# Side-chain lessons from a nanobody designed against a DsrH/TusB protein

The target, a DsrH/TusB family sulfur metabolism protein from Thalassolituus: MTIHMLFSANQQTLSEASAMLKDKDTLLLVGNGCYLAEQVKHSNSLALSQDMAARGQTNTTIKLISDSEWVELVASSDQVISWLD

The starting binder, a nanobody: EVQLVESGGGLVQPGGSLRLSCAASGSISSIFLQAWYRQAPGKGRELVAGILGEDGTSYADSVKGRFTISRDNAKNTLYLQMNSLRPEDTAVYYCAFLVDDNGKGVFRYYWGQGTLVTVSS

A model of the two together, with the target as the first chain:
Amino acid sequence: MTIHMLFSANQQTLSEASAMLKDKDTLLLVGNGCYLAEQVKHSNSLALSQDMAARGQTNTTIKLISDSEWVELVASSDQVISWLD
Amino acid sequence: EVQLVESGGGLVQPGGSLRLSCAASGSISSIFLQAWYRQAPGKGRELVAGILGEDGTSYADSVKGRFTISRDNAKNTLYLQMNSLRPEDTAVYYCAFLVDDNGKGVFRYYWGQGTLVTVSS
């Protein structure tokens, strides 16, 4: 299972990451990626709760995880791909 | 290439303490995760403690309050202070770093060979 971390608010970057996602992969919104929370369609999608709150993203249905849950998620994965602008 | 070497394991009585070290060498652009795992005989490898970036720290419930993870970024060295050791802490302890060694945003795991900790009365 690969974790794809989206750091970018750029919709083209989200499209590129989405094209590489496999069904069992996780998409994690981090930092400015949280601005795209309502545009995410991948079923296995998460966002960091602190980063969502810091950007006023409180009206979303995406599942939130804490920083400690982020550590555990990364530690259980096979690899991580970060998506930057 | 990154190489990790653990040290500090050994035989200790219940209630004792050990400090594990994990020294990284080689070409390192950035480190995303530094973690200790352990594997007891006949069990899977489990996360003991991890540090992600500047802010993220996690401990397995079984070690909270007894173990402390720390690091020295100038030396690329990870530590695990283990206090109040119990027989159930007996395992091979592995360090792992998740590293981007070329700056392109793909992070790969590098593992040490492990150090044995035996807690026996």
């Amino acid at each position: 299972m690969t974790i794809h971390m989206l750091f970018s608010a750029n919709q083209q970057t989200l499209s590129e990451a989405s094209a590489m996602l496999k069904d069992k992969d996780t998409l994690l919104l981090v930092g400015n990626g949280c601005y795209l929370a309502e545009q995410v369609k991948h079923s296995n999608s998460l966002a960091l709760s602190q980063d969502m709150a810091a950007r006023g993203q409180t009206n979303t249905t995406i599942k939130l995880i804490s920083d400690s849950e982020w550590v555990e998620l990364v530690a259980s994965s096979d690899q991580v791909i970060s998506w930057l602008d | 290439e990154v190489q990790l070497v653990e040290s500090g394991g050994g035989l200790v009585q219940p209630g004792g303490s050990l400090r594990l070290s994990c020294a990284a060498s080689g070409s390192i652009s950035s480190i995303f995760l530094q973690a200790w795992y352990r594997q007891a005989p006949g069990k899977g490898r489990e996360l003991v403690a991890g540090i992600l970036g500047e802010d993220g720290t996690s401990y397995a419930d079984s070690v909270k309050g007894r173990f402390t993870i720390s690091r020295d970024n100038a030396k690329n060295t990870l530590y695990l202070q283990m206090n109040s050791l119990r027989p159930e802490d007996t395992a091979v302890y592995y360090c792992a770093f998740l590293v981007d060694d070329n700056g392109k945003g793909v992070f790969r795991y590098y593992w040490g060979q492990g150090t044995l900790v035996t807690v026996s009365s």

The site has two parts: a helical face from target D67 to S76, and a strand from target Q79 to S82, with M5 contributed by another strand. A short loop, S77 and D78, joins the two parts. Numbering runs sequentially along each chain rather than following an antibody scheme.

All structures and binding outcomes here are computed estimates, and none has been measured. Each mutant is built on and compared with the baseline, the best design so far.

## 1. F32L

Relative to the starting design, F32L in CDR1 is predicted to strongly favor complex formation. The phenylalanine rests against target M5, W70 and V74. Leucine keeps M5 and trades the other two for V80, so a smaller, branched hydrophobic group may fit better toward the strand. This mutant becomes the baseline.

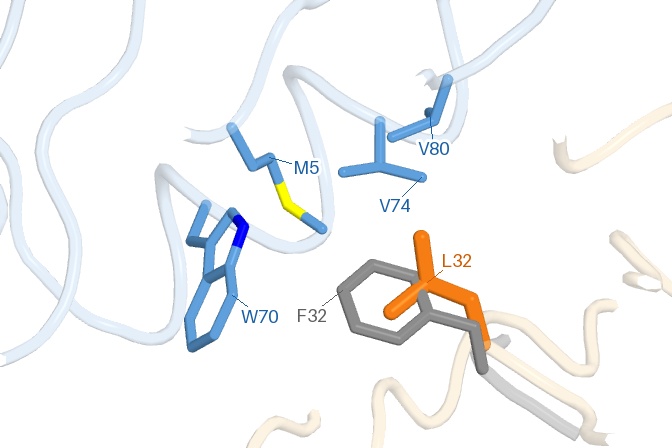
F32L with target M5, W70, V74 and V80; in all close-ups the old side chain is gray, the new one orange and the target residues blue. Only one of the repeated predictions is pictured each time, with dashes for its possible hydrogen bonds; the text goes by what most predictions agree on, which may be fewer bonds.

## 2. T57Y

The binder bearing T57Y in CDR2 is expected to engage the target about as tightly as the baseline does. Threonine and tyrosine both only graze target S68 and V71, so the ring adds no real packing. T57 stays.

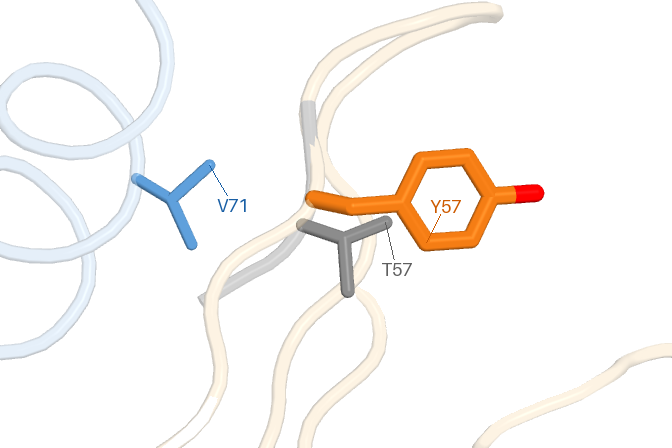
T57Y beside target V71.

## 3. G105N

After G105N in CDR3, the binder shows a predicted gain in affinity. Both residues form a backbone-to-backbone hydrogen bond with target S82. Asparagine gives up glycine's additional hydrogen bond to that serine but packs against it. The added contact, or a less flexible backbone, may account for the gain. N105 joins the baseline.

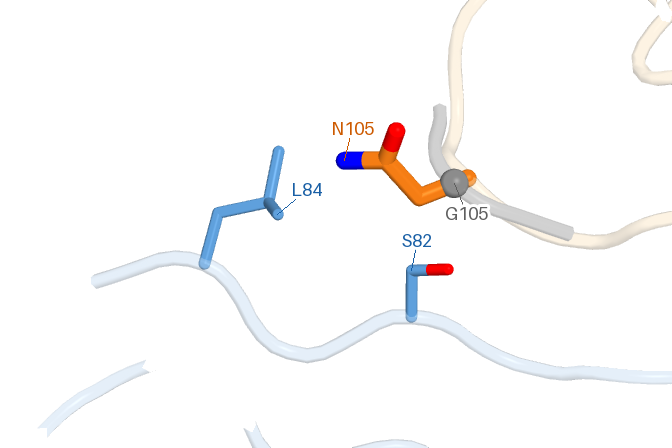
G105N with target S82 and L84.

## 4. L33V and G50L

Together, L33V in CDR1 and G50L in CDR2 strongly disfavor complex formation in the model. L33 lies against target V74 and A75, whereas valine meets W70. Leucine at binder position 50 presses on target V71, which glycine hardly reaches.

The binder shifts, making some new contacts but losing those of its L32 with target V80 and of its framework Y37 and L47 with target A75. Either edit could be responsible, and neither is kept.

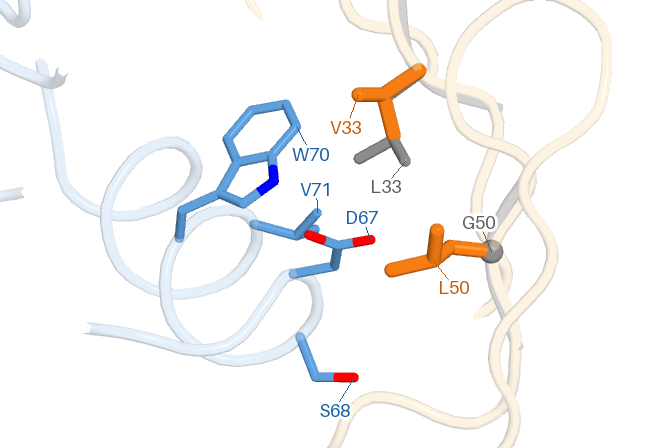
L33V and G50L with target D67, S68, W70 and V71, the old binder laid onto the new pose.

## 5. S58V

The binder bearing S58V in CDR2 is predicted to engage the target much less tightly. Serine fits against target S68 and V71 and hydrogen-bonds to E72. Valine retains only V71 and has no hydroxyl to offer the carboxylate, which probably explains the loss. S58 stays.

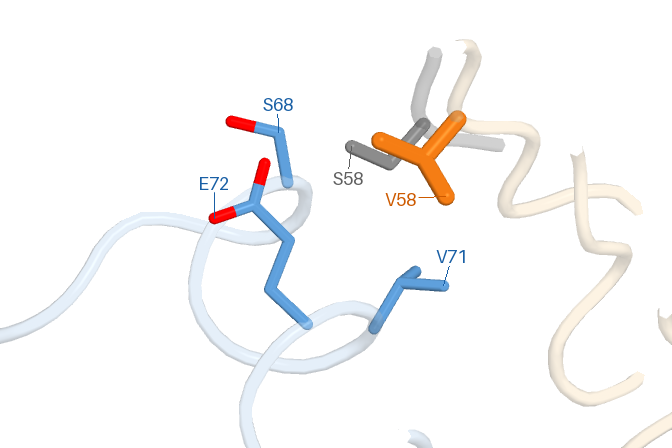
S58V with target S68, V71 and E72.

## 6. V106I and Y109P

After V106I and Y109P, both in CDR3, the binder shows a predicted loss in affinity. Position 106 exchanges contact with target I81 for Q79. Y109 hydrogen-bonds to the backbone of target V74 and A75 and leans on D78, while proline merely brushes this region. Losing those bonds is a plausible cause, though the edits are not tested separately. Both are dropped.

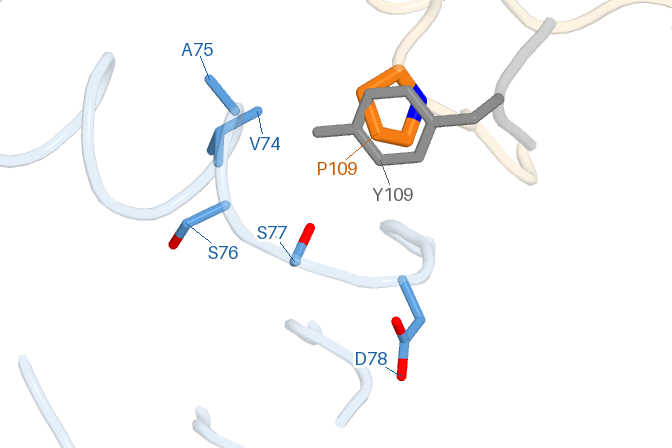
Y109P with the target segment from V74 to D78.

## 7. F107R

F107R in CDR3 is predicted to strongly disfavor complex formation. Phenylalanine holds target V80 in two ways, through a backbone-to-backbone hydrogen bond and through side-chain packing. With arginine, no reliable bound structure emerges, so its contacts are unknown. A flexible, charged group is presumably a poor substitute for a ring beside valine. The edit is discarded.

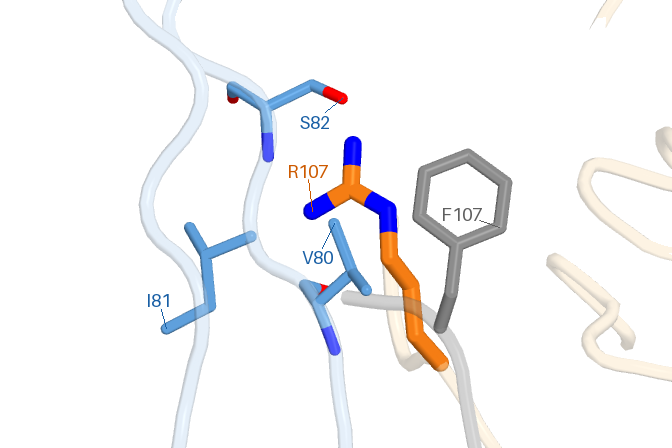
F107R laid onto the earlier design's pose, with target V80, I81 and S82.

## 8. F107V

The binder bearing F107V is expected to engage the target far less tightly than the baseline does. Again the model cannot place the binder with confidence. Valine is nonpolar and well suited to strands, so hydrophobicity alone seems insufficient: covering target V80 may take a broad ring. F107 stays.

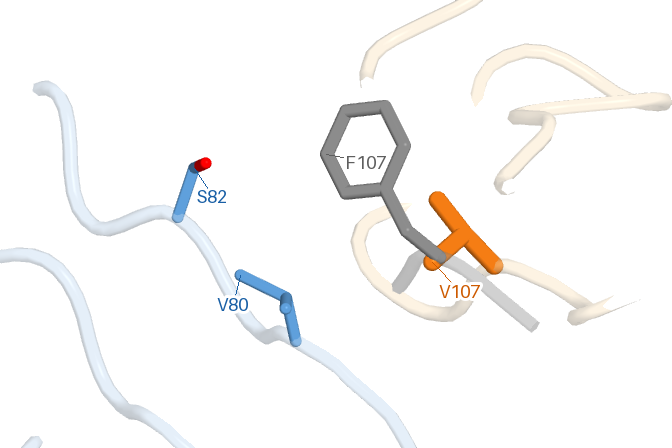
F107V laid onto the earlier design's pose, with target V80 and S82.

## 9. L52F

After L52F in CDR2, the binder shows a large predicted loss in affinity. Leucine nestles against target W70, V71 and V74. Phenylalanine misses V74, and binder S58 loses its hydrogen bond to target E72, although binder Y37 gains packing on target A75. The bulkier ring may disturb how neighboring residues meet the helix. L52 stays.

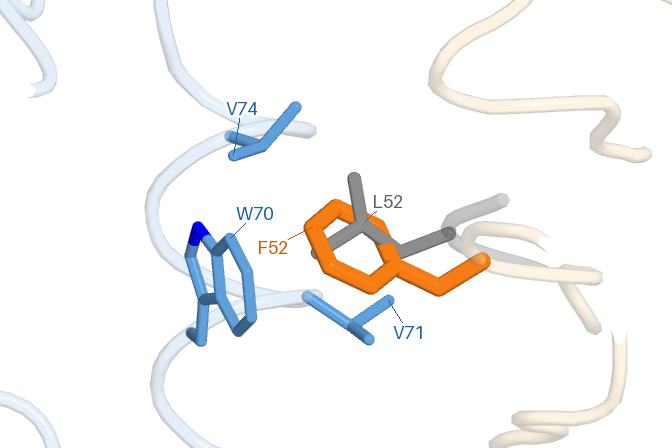
L52F with target W70, V71 and V74.

## 10. L33D

Relative to the baseline, L33D is predicted to strongly disfavor complex formation. Leucine covers target V74 and A75, while the aspartate mutant yields no dependable pose. Burying a carboxylate against these nonpolar side chains would probably cost hydration with little in return. The edit is not kept.

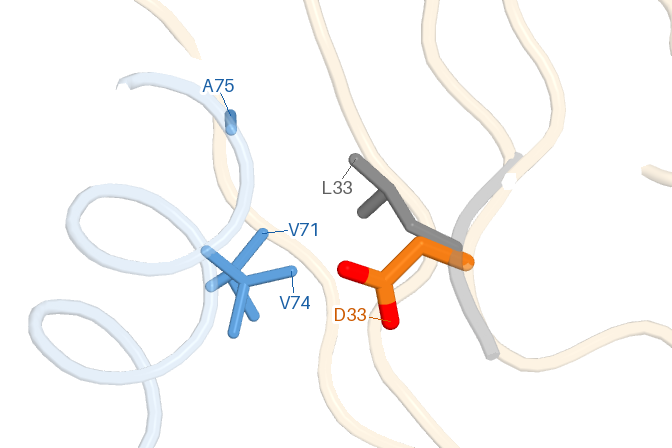
L33D laid onto the earlier design's pose, with target V71, V74 and A75.

## 11. L33I

The binder bearing L33I is modelled as engaging the target much less tightly. Isoleucine contacts target W70, V71 and V74 but gives up A75. As in mutant 4, the binder shifts, its L32 leaves target V80, and its Y37 and L47 lose their hold on target A75.

Both mutants put a branch at the beta carbon of position 33. Since isoleucine matches leucine in size and hydrophobicity, shape appears to matter here. L33 stays.

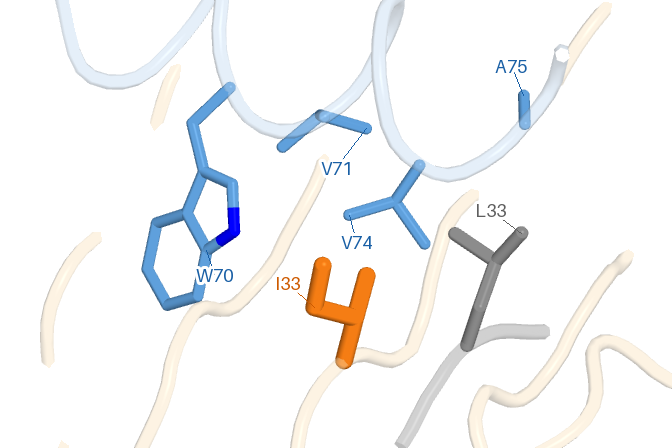
L33I with target W70, V71, V74 and A75.

## 12. G56I and F107Y

After G56I in CDR2 and F107Y in CDR3, the binder shows a predicted gain in affinity. Glycine scarcely reaches target V71, whereas isoleucine lies across D67, W70 and V71. Tyrosine preserves both the backbone bond and the packing with target V80, and binder Y37 gains contact with target A75.

Wider coverage of the helix is an attractive explanation, but neither edit is tested alone. Both enter the baseline.

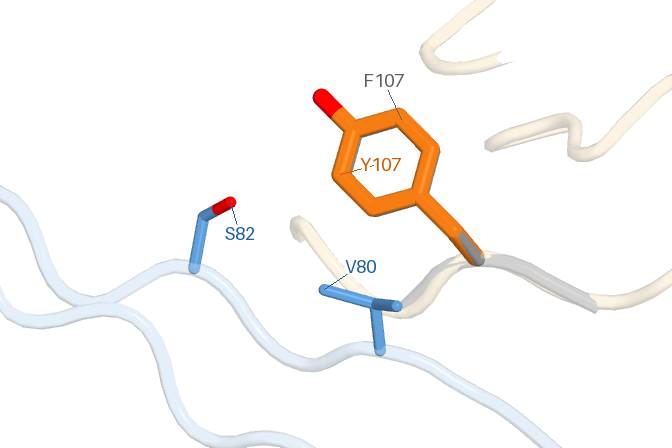
F107Y with target V80 and S82.

## 13. R108T

In the model, R108T in CDR3 leaves complex formation essentially unaffected. Arginine and threonine each make only glancing contact with target Q79, suggesting that neither length nor charge contributes much here. R108 stays.

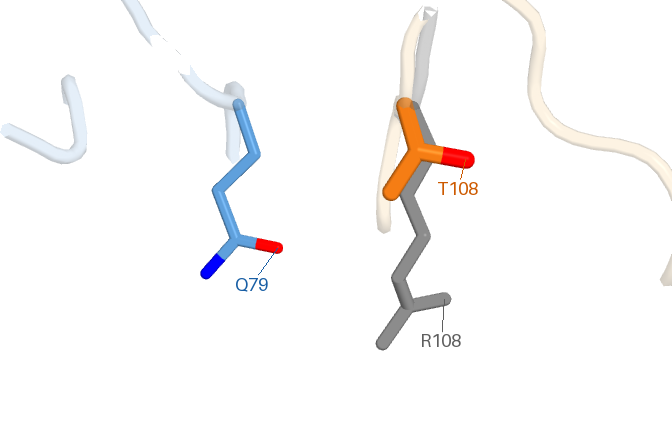
R108T beside target Q79.

## 14. N105D and Y107Q

The binder bearing N105D and Y107Q is predicted to engage the target far less tightly. Aspartate keeps asparagine's contacts with target S82. Glutamine keeps the backbone bond to target V80 but loses the packing, and binder Y109 loses its bond to target A75.

Removing the ring fits the pattern of mutants 7 and 8, though the new charge at 105 may also contribute. Neither edit is kept.

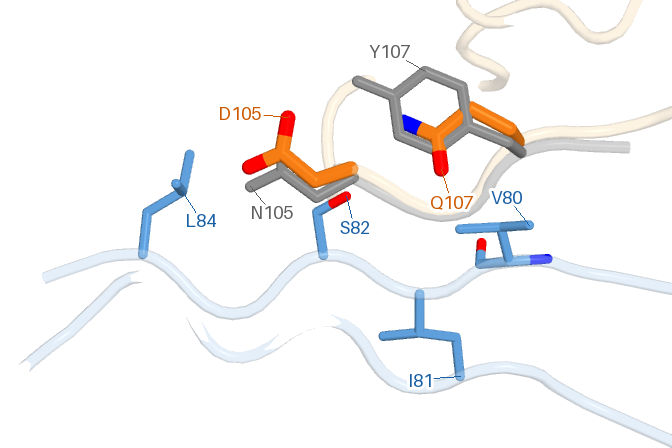
N105D and Y107Q with target V80, I81, S82 and L84.

## 15. L33R

After L33R, the binder shows a large predicted loss in affinity. Arginine still lies against target V74 and A75, but binder Y37 loses its hydrogen bond and packing with A75, and binder L47 leaves target E72. A new bond from binder R108 to target Q79 evidently does not compensate. The long, charged side chain may unsettle the adjacent framework contacts. L33 stays.

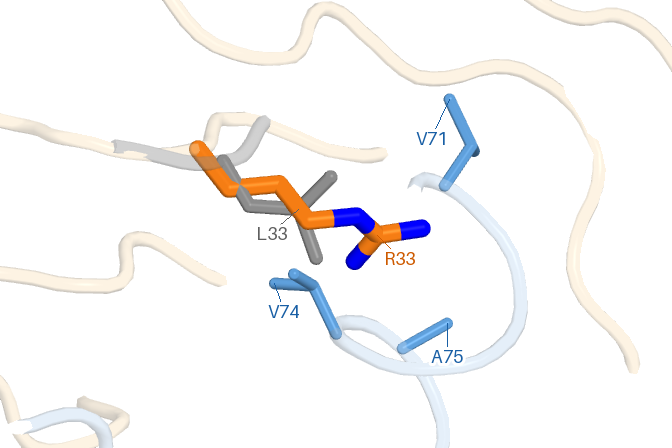
L33R with target V71, V74 and A75.

## 16. L52F

Relative to the current baseline, which now includes I56 and Y107, L52F is predicted to disfavor complex formation. This time phenylalanine keeps all of leucine's partners: target W70, V71 and V74. However, binder L33, Y37 and L47 lose packing on target V74, A75 and E72, respectively. The penalty is smaller than in mutant 9, but in both settings the ring seems to cost its neighbors contacts. L52 stays.

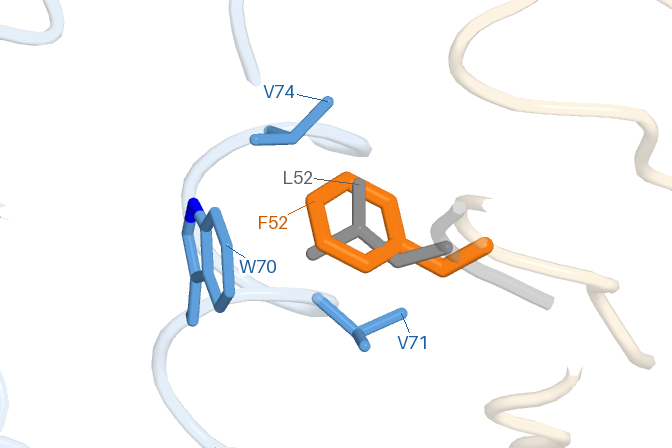
L52F with target W70, V71 and V74.

## 17. L98K

The binder bearing L98K in CDR3 is expected to engage the target about as tightly as the baseline does. Leucine contacts target V80. Lysine keeps that contact, adds V74, and hydrogen-bonds to the backbone of target V74 and S77.

Elsewhere, gains and losses are mixed: binder L32 reaches target V74, for example, while binder Y37 stops packing on target A75. These changes, along with the cost of dehydrating lysine, may cancel out. L98 stays.

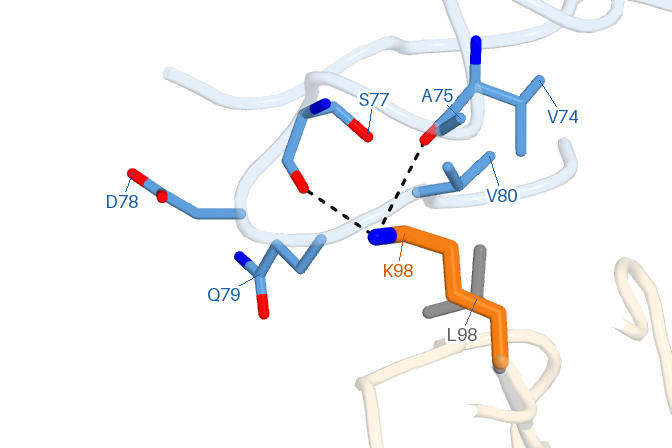
L98K with target V74, A75, S77, D78, Q79 and V80.

## What the predictions favor

The best design is mutant 12, carrying F32L, G56I, G105N and F107Y. Its interface is modelled with confidence, and its predicted binding is far better than that of the starting design.

Its sequence: EVQLVESGGGLVQPGGSLRLSCAASGSISSILLQAWYRQAPGKGRELVAGILGEDITSYADSVKGRFTISRDNAKNTLYLQMNSLRPEDTAVYYCAFLVDDNGKNVYRYYWGQGTLVTVSS

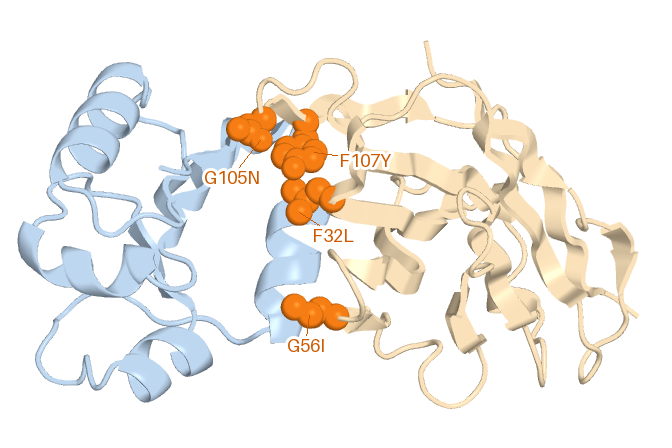
The final complex, with the target pale blue, the binder pale orange and side chains that differ from the start as orange spheres.

Along the target helix, the predictions favor closely fitted aliphatic side chains: binder L33 against V74 and A75, and binder L52 against W70, V71 and V74. Binder I56 extends this cover, although its support comes from a paired edit. Polar anchors accompany the packing, with binder S58 bonding to target E72, and binder Y37 and Y109 to the backbone near the helix end.

Along the target strand, the predictions favor backbone pairing reinforced by side-chain contact: asparagine at binder 105 against S82, and an aromatic ring at binder 107 against V80. Leucine at binder 32 bridges target M5 and V80. Binder positions 57, 98 and 108 tolerate the substitutions tried, without benefit.

The changes to avoid are charge or beta branching at binder 33, a bulky ring at 52, loss of the hydroxyl at 58, loss of the ring at 107 and, less certainly, proline at 109.